# Side-chain requirements for a minibinder against a DsrE/DsrF-like protein

The site considered here, on a DsrE/DsrF-like family protein from Actinomycetes, poses a problem of mixed chemistry. A helix presents aliphatic side chains and a tryptophan, a neighbouring strand offers backbone hydrogen bonds along with a tyrosine and an arginine, and loops border both. A binder has to cover the nonpolar surface while compensating the polar groups it removes from water.

The target sequence is: MSINRTPAETVKDGHGRGFLIHSAGPLEQDTLASILRSASNARAALIAGTGIEVVVQGPGVKLLATNSHATEAVNSARHLDVSILACGNSMRSTGLEEKDLAPGIDMVPAAISHLAQRQWDGWAYARL

The starting design, a 64-residue minibinder, is: SDEEARAALERMLAVLDENGVFASAPVGKPLTIEIDDEESDHPYSLLRARRTGGDDFDILFPQI

This is the structural model for those sequences.
Amino acid sequence: MSINRTPAETVKDGHGRGFLIHSAGPLEQDTLASILRSASNARAALIAGTGIEVVVQGPGVKLLATNSHATEAVNSARHLDVSILACGNSMRSTGLEEKDLAPGIDMVPAAISHLAQRQWDGWAYARL
Amino acid sequence: SDEEARAALERMLAVLDENGVFASAPVGKPLTIEIDDEESDHPYSLLRARRTGGDDFDILFPQI
């Protein structure tokens, strides 16, 4: 599939501002909490209404299974209007099914594709 | 090492290709992905890709 260039305003997507926080590779016990603290700082510093998405790829998706840490992260994200997104390919690779995710965590089929699309829509990108 | 950094880059390019990222890329819009190399804080830690037309891409990565 080819996505052709269009006029600059259409190319900027018109969907507003956004910020991606990308986590990949192994996660340690405290990493999810640390990521949410960074998301909190971003929410405080960025223009109101800016989208903030935490995209978890790789073996770290296992930390998103229902447990007290994941539930706490979902509660924090909800209060901050932050989305936590799990990579579906990573879930399959680690044996994690959608039903295993803590309620409130969303899934995308492939983290890398989602990150690309958001950046093409004009979102900023940081990896933590 | 240079060999490890290149291998990590090649793996990332393969993942992007497998997920249809290059096929879906709009012309002229850059994509930046940080490549995970625990031993390197250096420029090979970033991949930038931009479609220039048709199936042609500029793939920009910092020098080692």

All structures are generated by a model, and all effects on binding are predicted by scoring them rather than measured.

At the start, the binder's first helix meets target N89, I112 and S113, and the following loop gathers around target W120. The binder's first strand makes backbone hydrogen bonds to target Q119, Y125 and R127. Each variant applies one or more swaps, chosen by a script, to the parent, meaning the best design so far.

## 1. A23M + R51S

The variant A23M + R51S scores below the parent and is set aside. Neither binder A23, in the loop, nor R51, in the second strand, has a consistent contact with the target. The variant cannot be placed reliably, so contacts do not explain the decline.

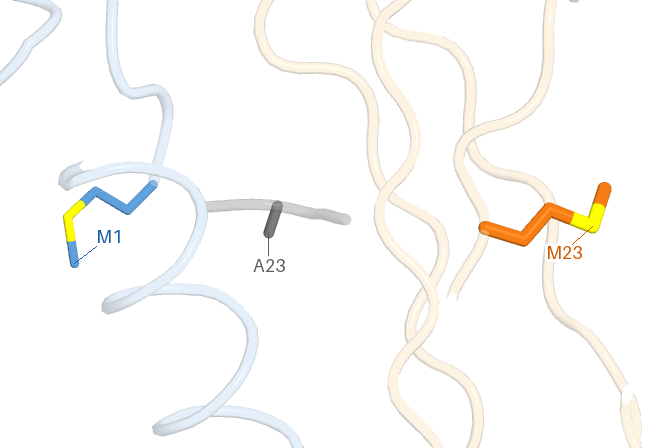
A23M is overlaid on the parent's pose near target M1, with the old side chain in gray, the new in orange and the target in blue. Here and below, any dashes link polar atoms that lie close in one sampled model; the discussion ignores those that don't recur across predictions.

## 2. S24A

With S24A the modelled interaction gets much stronger, and the variant becomes the parent. The serine in this binder loop only grazes target W120, whereas alanine rests against it. Removing the hydroxyl probably suits the largely nonpolar indole. The binder also shifts, bringing its V21 onto target A116 and taking its L16 off target I112.

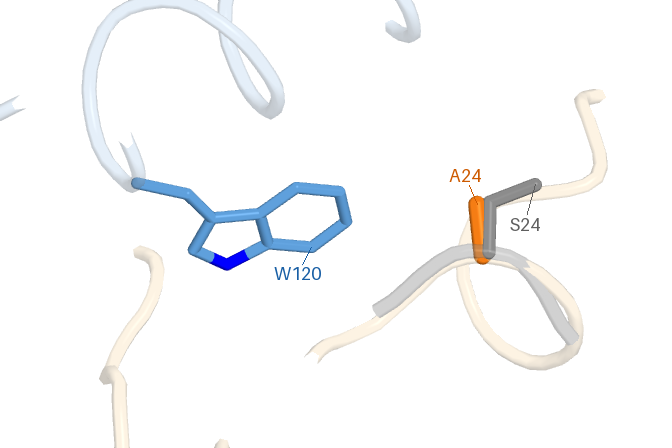
S24A is shown beside target W120, with the old binder overlaid on the new pose.

## 3. I35Q

I35Q scores far below the parent. Binder I35, in the first strand, makes only marginal contact with target R127, yet glutamine leaves no dependable model of the complex. The branched, nonpolar isoleucine may help hold the strand in shape.

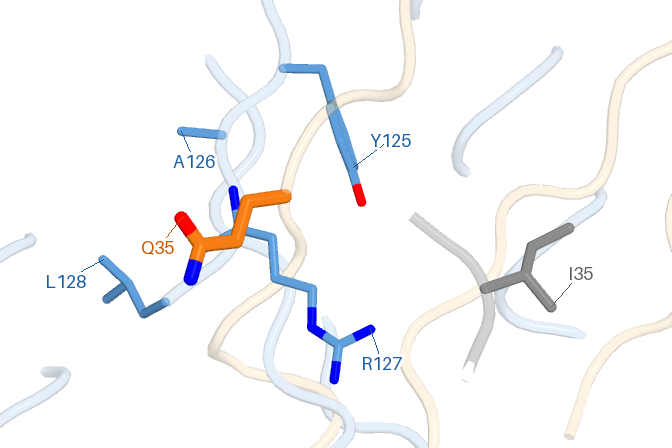
I35Q is overlaid on the parent's pose beside target Y125, A126, R127 and L128.

## 4. L60E + P62E

The modelled interaction gets weaker with L60E + P62E, and the parent stays. Both positions lie in the binder's third strand and make no lasting target contact before or after. Any cost of the added negative charges is presumably indirect, and this variant cannot assign it to either swap.

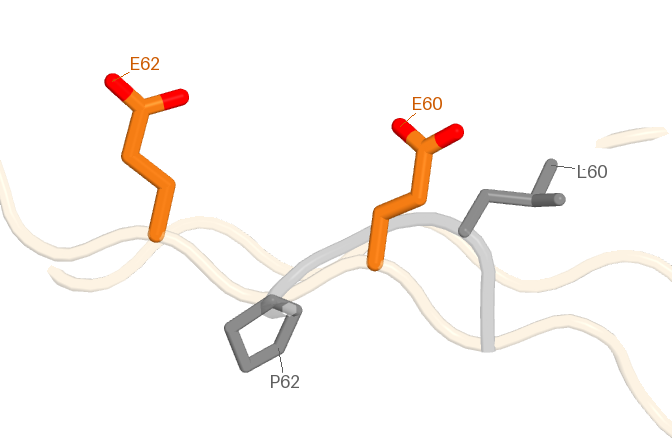
L60E + P62E is shown with no target residue close enough to draw.

## 5. T32I

T32I falls far below the parent in score. Either residue at this position in the binder's first strand makes a backbone hydrogen bond to target Q119. The losses occur elsewhere, as binder V21 leaves target A116 and binder A24 leaves target W120. Replacing the hydroxyl with a larger nonpolar group seems to disturb the loop's seating in this parent.

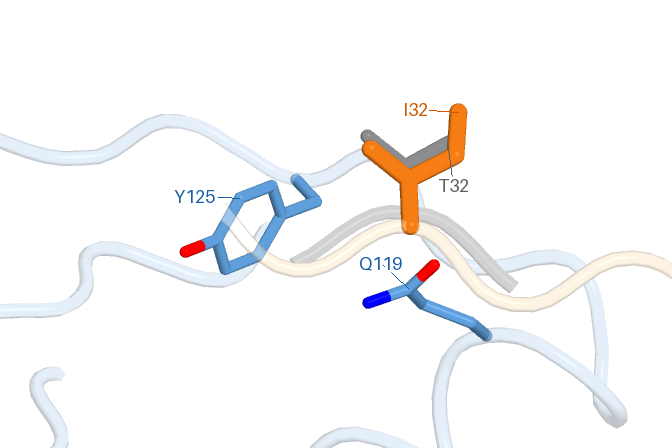
T32I is shown with target Q119 and Y125.

## 6. A24Q

Under A24Q the modelled interaction becomes much weaker. Binder A24 lies against target W120, and with glutamine there the binder has no well-defined placement. Since serine and glutamine both fare worse than alanine, the position appears to favor a small, nonpolar side chain.

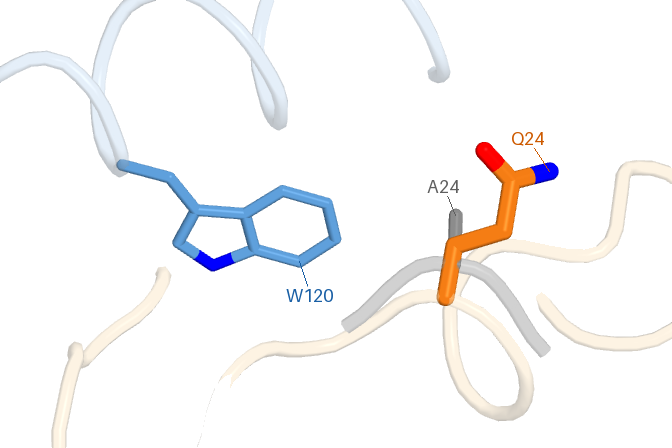
The binder swap A24Q is shown beside target W120.

## 7. V15L + N19S + L31T

The combination V15L + N19S + L31T scores far below the parent. In the parent's helix, V15 brushes target I112, while N19 leans on I112 and shares a backbone hydrogen bond with target S113. Binder L31, in the first strand, covers target A116. Shortening residues 19 and 31 could forfeit their packing, but the variant's placement is uncertain and no swap is isolated.

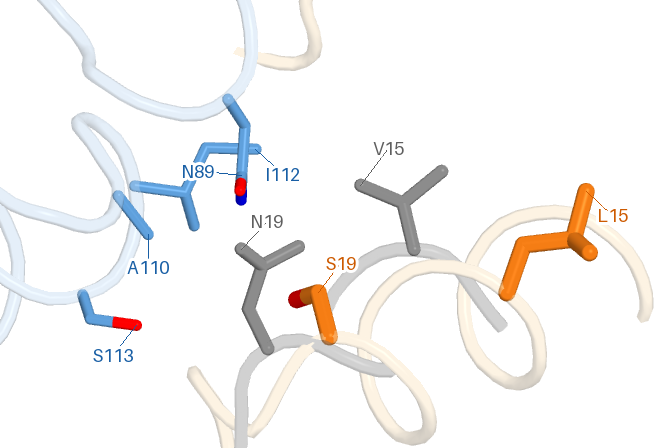
N19S and V15L are overlaid on the parent's pose near target N89, A110, I112 and S113.

## 8. E10G

E10G makes the modelled interaction much weaker. Binder E10 sits in the first helix without a regular target partner, and the glycine variant yields no trustworthy complex. Glycine can destabilize a helix, although the contacts themselves offer no explanation.

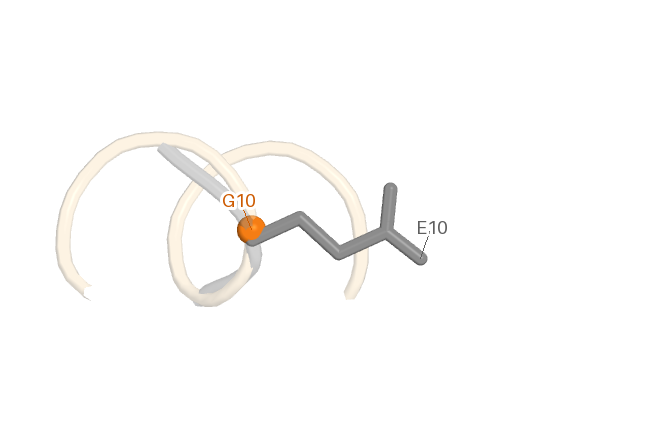
E10G is overlaid on the parent's pose, with no target residue close enough to draw.

## 9. E10G + D36Y

E10G + D36Y scores above the parent, and both swaps are carried forward. Binder position 10 remains out of contact. In the first strand, D36 gives up a salt bridge to target R127, and the tyrosine instead lies across target A24, G25, P26 and P59, whose small side chains and proline rings offer an aromatic group a compatible surface.

The binder shifts as well. Its E34 exchanges a backbone hydrogen bond to target R127 for a salt bridge, its Y44 reaches target G25, and its V21 leaves target A116. Because E10G alone scores far lower, the gain probably comes from the tyrosine.

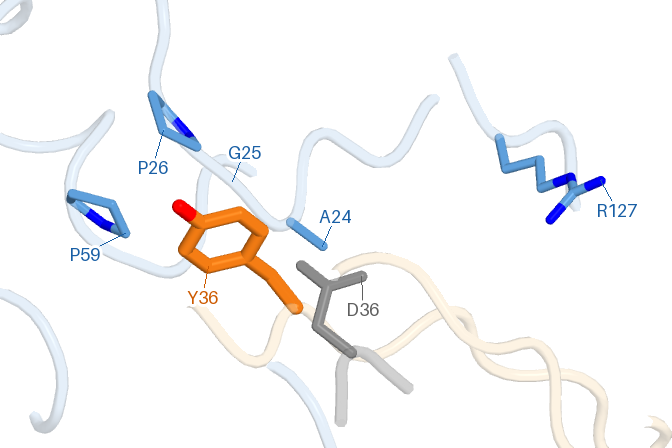
D36Y is shown with target A24, G25, P26, P59 and R127.

## 10. I33F

With I33F the variant scores far below the parent. Binder I33, in the first strand, contacts target L115, and phenylalanine reaches I112 and Y125 in addition. However, the binder moves: although its V21 regains target A116, its N19 leaves target I112, and target W120 loses both the packing of binder A24 and a backbone hydrogen bond with binder K29. The larger ring seems to fit only at the expense of neighbouring contacts.

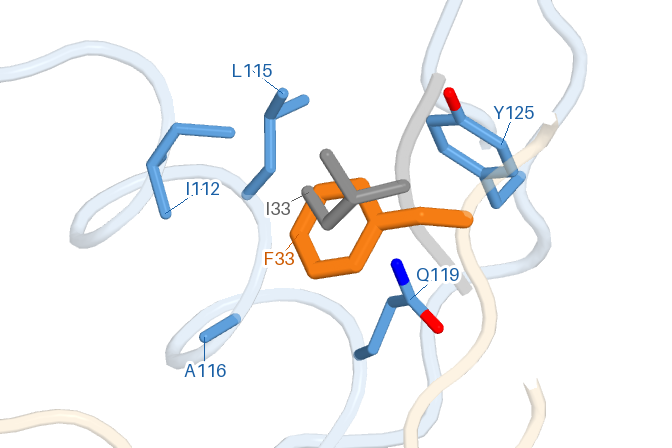
I33F is shown among target I112, L115, A116, Q119 and Y125.

## 11. Y36Q

The modelled interaction gets much weaker with Y36Q. The swap removes the binder ring that covers target A24, G25, P26 and P59, and no convincing arrangement of the complex remains. A flexible amide is probably a poor substitute for that flat surface.

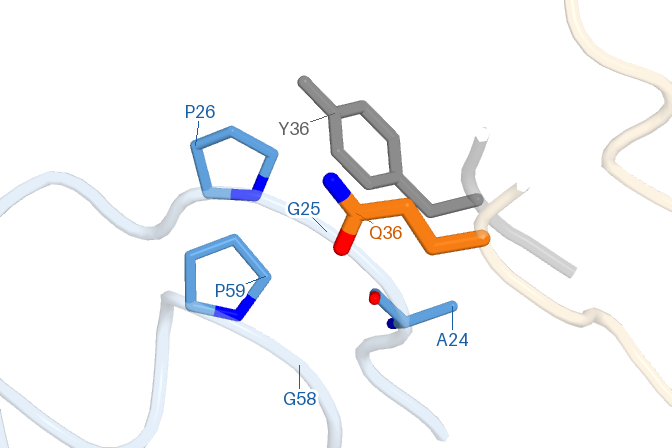
Y36Q is overlaid on the parent's pose near target A24, G25, P26, G58 and P59.

## 12. P62E

P62E alone scores above the parent and replaces it. Neither residue at this third-strand position engages the target, and the only change in contacts is that binder N19 stops resting on target I112, which does not explain the gain. The result suggests that L60E is the liability in variant 4, although the parents differ.

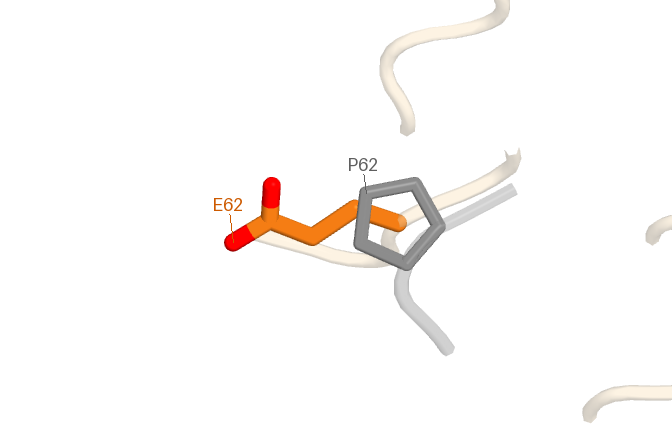
P62E is shown with no target residue near enough to appear.

## 13. T32M + E34S + Y44T

T32M + E34S + Y44T scores about level with the parent, which is retained. Binder M32 keeps the backbone bond to target Q119 and the contact with Y125, and extends to R127. Binder S34 keeps its backbone bond to target Y125 and adds another hydrogen bond there, but loses glutamate's packing against target A24 and R127, together with the salt bridge. Binder T44, in the second strand, no longer reaches target G25.

Elsewhere, binder M12 and N19 gain target I112, while N19 loses its bond to target S113. Binder Y36 slips off target P26 and P59, and binder R48 approaches the like charge of target R127. Gains and losses appear to cancel.

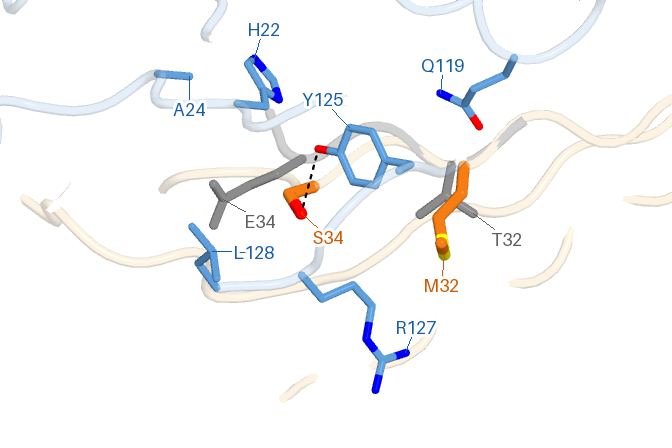
E34S and T32M are shown with target H22, A24, Q119, Y125, R127 and L128.

## 14. N19H + A25V + Y36S

Together, N19H + A25V + Y36S make the modelled interaction much weaker. In the parent, N19 bonds to target S113, A25 adjoins target W120, and Y36 covers the patch around target G25. The variant has no reliable placement. Loss of the tyrosine might suffice, given variant 11, but the other swaps may contribute.

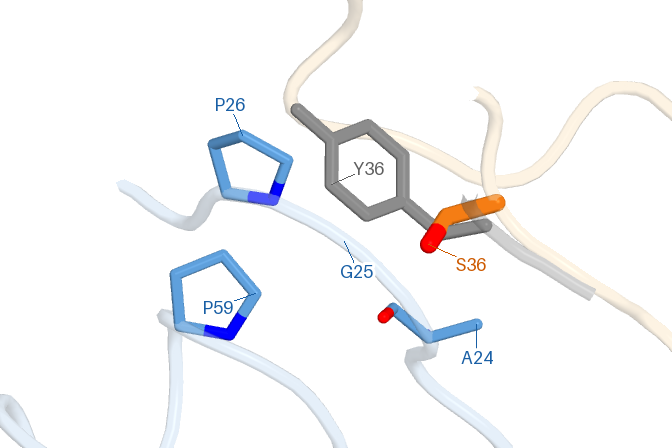
Y36S is overlaid on the parent's pose beside target A24, G25, P26 and P59.

## 15. P26Y + E34W + Y36T

The variant P26Y + E34W + Y36T scores far below the parent. It replaces the binder's loop proline against target W120, the glutamate paired with target R127, and the tyrosine over target G25 and its neighbours. With all these regions altered and the resulting complex uncertain, the individual effects cannot be separated.

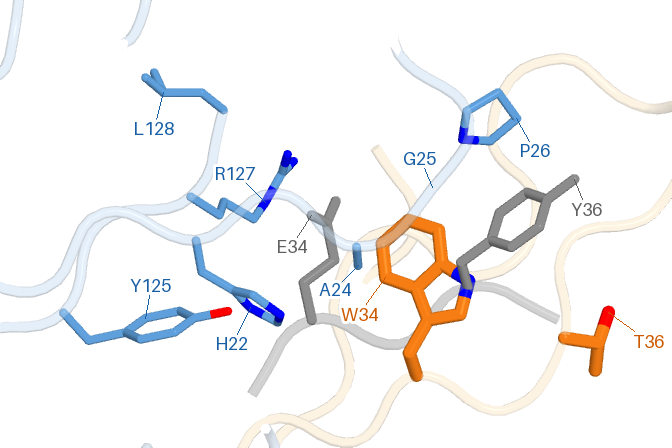
E34W and Y36T are overlaid on the parent's pose near target residues including A24, G25, P26, Y125 and R127.

## 16. V15L + T32I + E38P

With V15L + T32I + E38P the modelled interaction gets stronger, giving a new parent. Binder L15 settles against target I112, which valine scarcely reaches, and binder N19 regains contact with I112 too. Binder I32 preserves threonine's contacts with target Q119 and Y125, while loop position 38 stays off the interface.

Leucine's longer reach is a plausible cause, but it is not isolated. Both V15L and T32I occur in earlier variants that score far lower, so their effects may depend on the surrounding sequence.

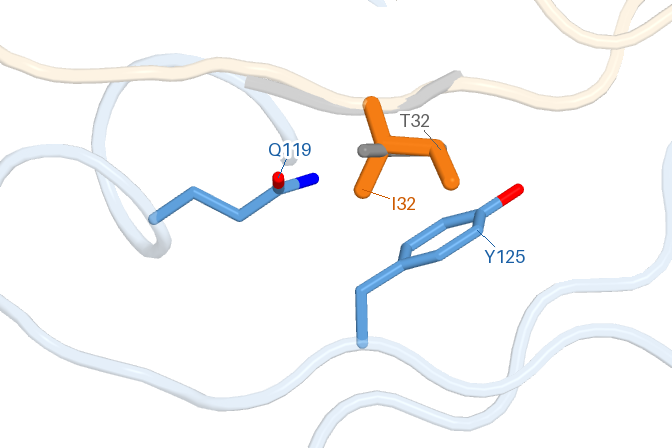
T32I is shown next to target Q119 and Y125.

## 17. Y36N

Y36N drops the score far below the parent's. Binder N36 forms a hydrogen bond to target R127 but abandons target A24, G25, P26 and P59, and binder Y44 moves from target G25 to R127. The new polar contact apparently cannot repay the loss of aromatic coverage.

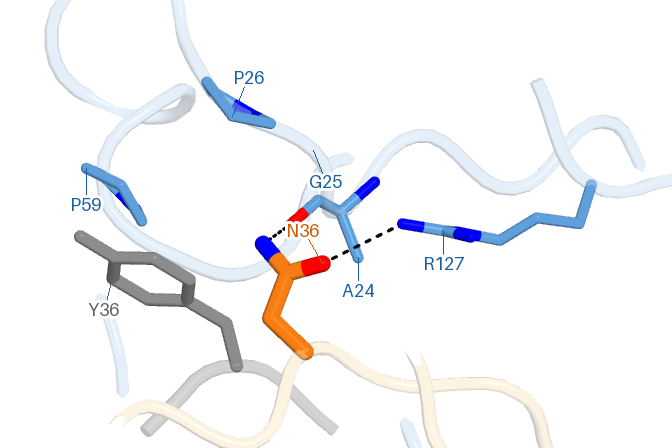
Y36N is shown with target A24, G25, P26, P59 and R127.

## 18. P26F

The modelled interaction is much weaker with P26F. The binder's loop proline sits against target W120, and the phenylalanine variant cannot be positioned with confidence. Proline may supply both a compact surface for the indole and a backbone constraint that phenylalanine lacks.

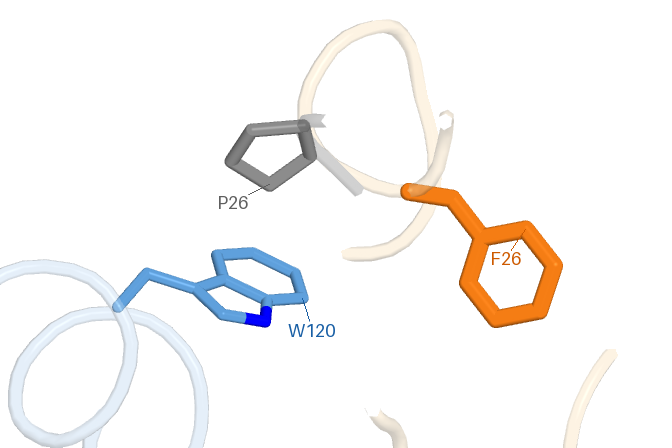
The binder swap P26F is overlaid on the parent's pose beside target W120.

## 19. P26I + P30L + L31T

P26I + P30L + L31T scores far below the parent. Before the swaps, binder P26 contacts target W120, binder P30 skims target Q119 and W120, and binder L31 covers target A116 and Q119. No dependable complex emerges afterwards. Removing both prolines may loosen the loop, and threonine offers less nonpolar surface than leucine, but these causes remain entangled.

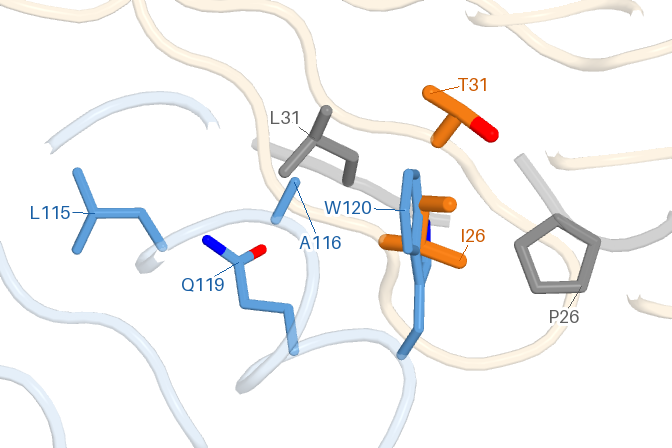
L31T and P26I are overlaid on the parent's pose near target L115, A116, Q119 and W120.

## The resulting design and what the predictions favor

The best design is variant 16, which carries E10G + V15L + S24A + T32I + D36Y + E38P + P62E. It scores far above the starting design, and its interface is predicted with confidence.

Its sequence is: SDEEARAALGRMLALLDENGVFAAAPVGKPLIIEIYDPESDHPYSLLRARRTGGDDFDILFEQI

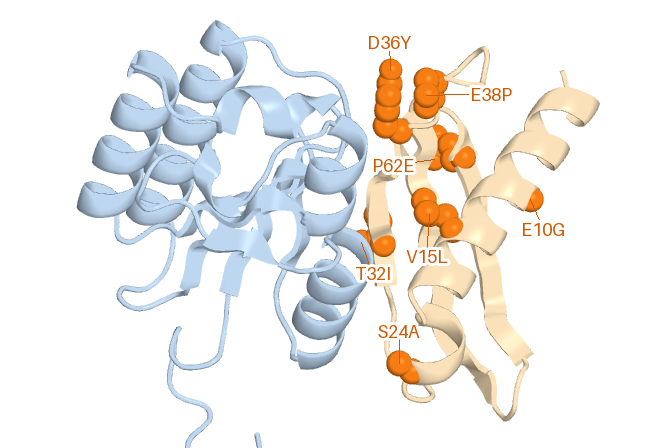
The whole final complex shows the target in pale blue and the binder in pale orange, with side chains that differ from the start as orange spheres.

The predictions favor a binder with a hydrogen-bonded strand and closely fitted nonpolar packing around it. Binder positions 32 and 34 make backbone bonds to target Q119 and Y125. Binder E34 also forms a salt bridge with target R127, although one variant does about as well without it. At position 36, tyrosine is preferred to every alternative tried, probably because it covers target A24, G25, P26 and P59. Binder Y44 and L46 extend this surface over target G25 and R127, respectively.

Around target W120, the predictions favor a loop of compact side chains, comprising binder V21, A24, A25 and P26, with K29 bonding to the tryptophan's backbone. The evidence is clearest for alanine at 24 and proline at 26. Along the same target helix, binder L15, N19 and I33 surround I112, and binder L31 covers A116 and Q119.

The changes to avoid in the binder are polar residues at 24, bulky replacements at 26 or 33, glutamine at 35, and small or flexible polar residues at 36. Swaps away from the interface also alter the predicted binding, and those such as E10G and T32I need to be judged in the sequence that carries them.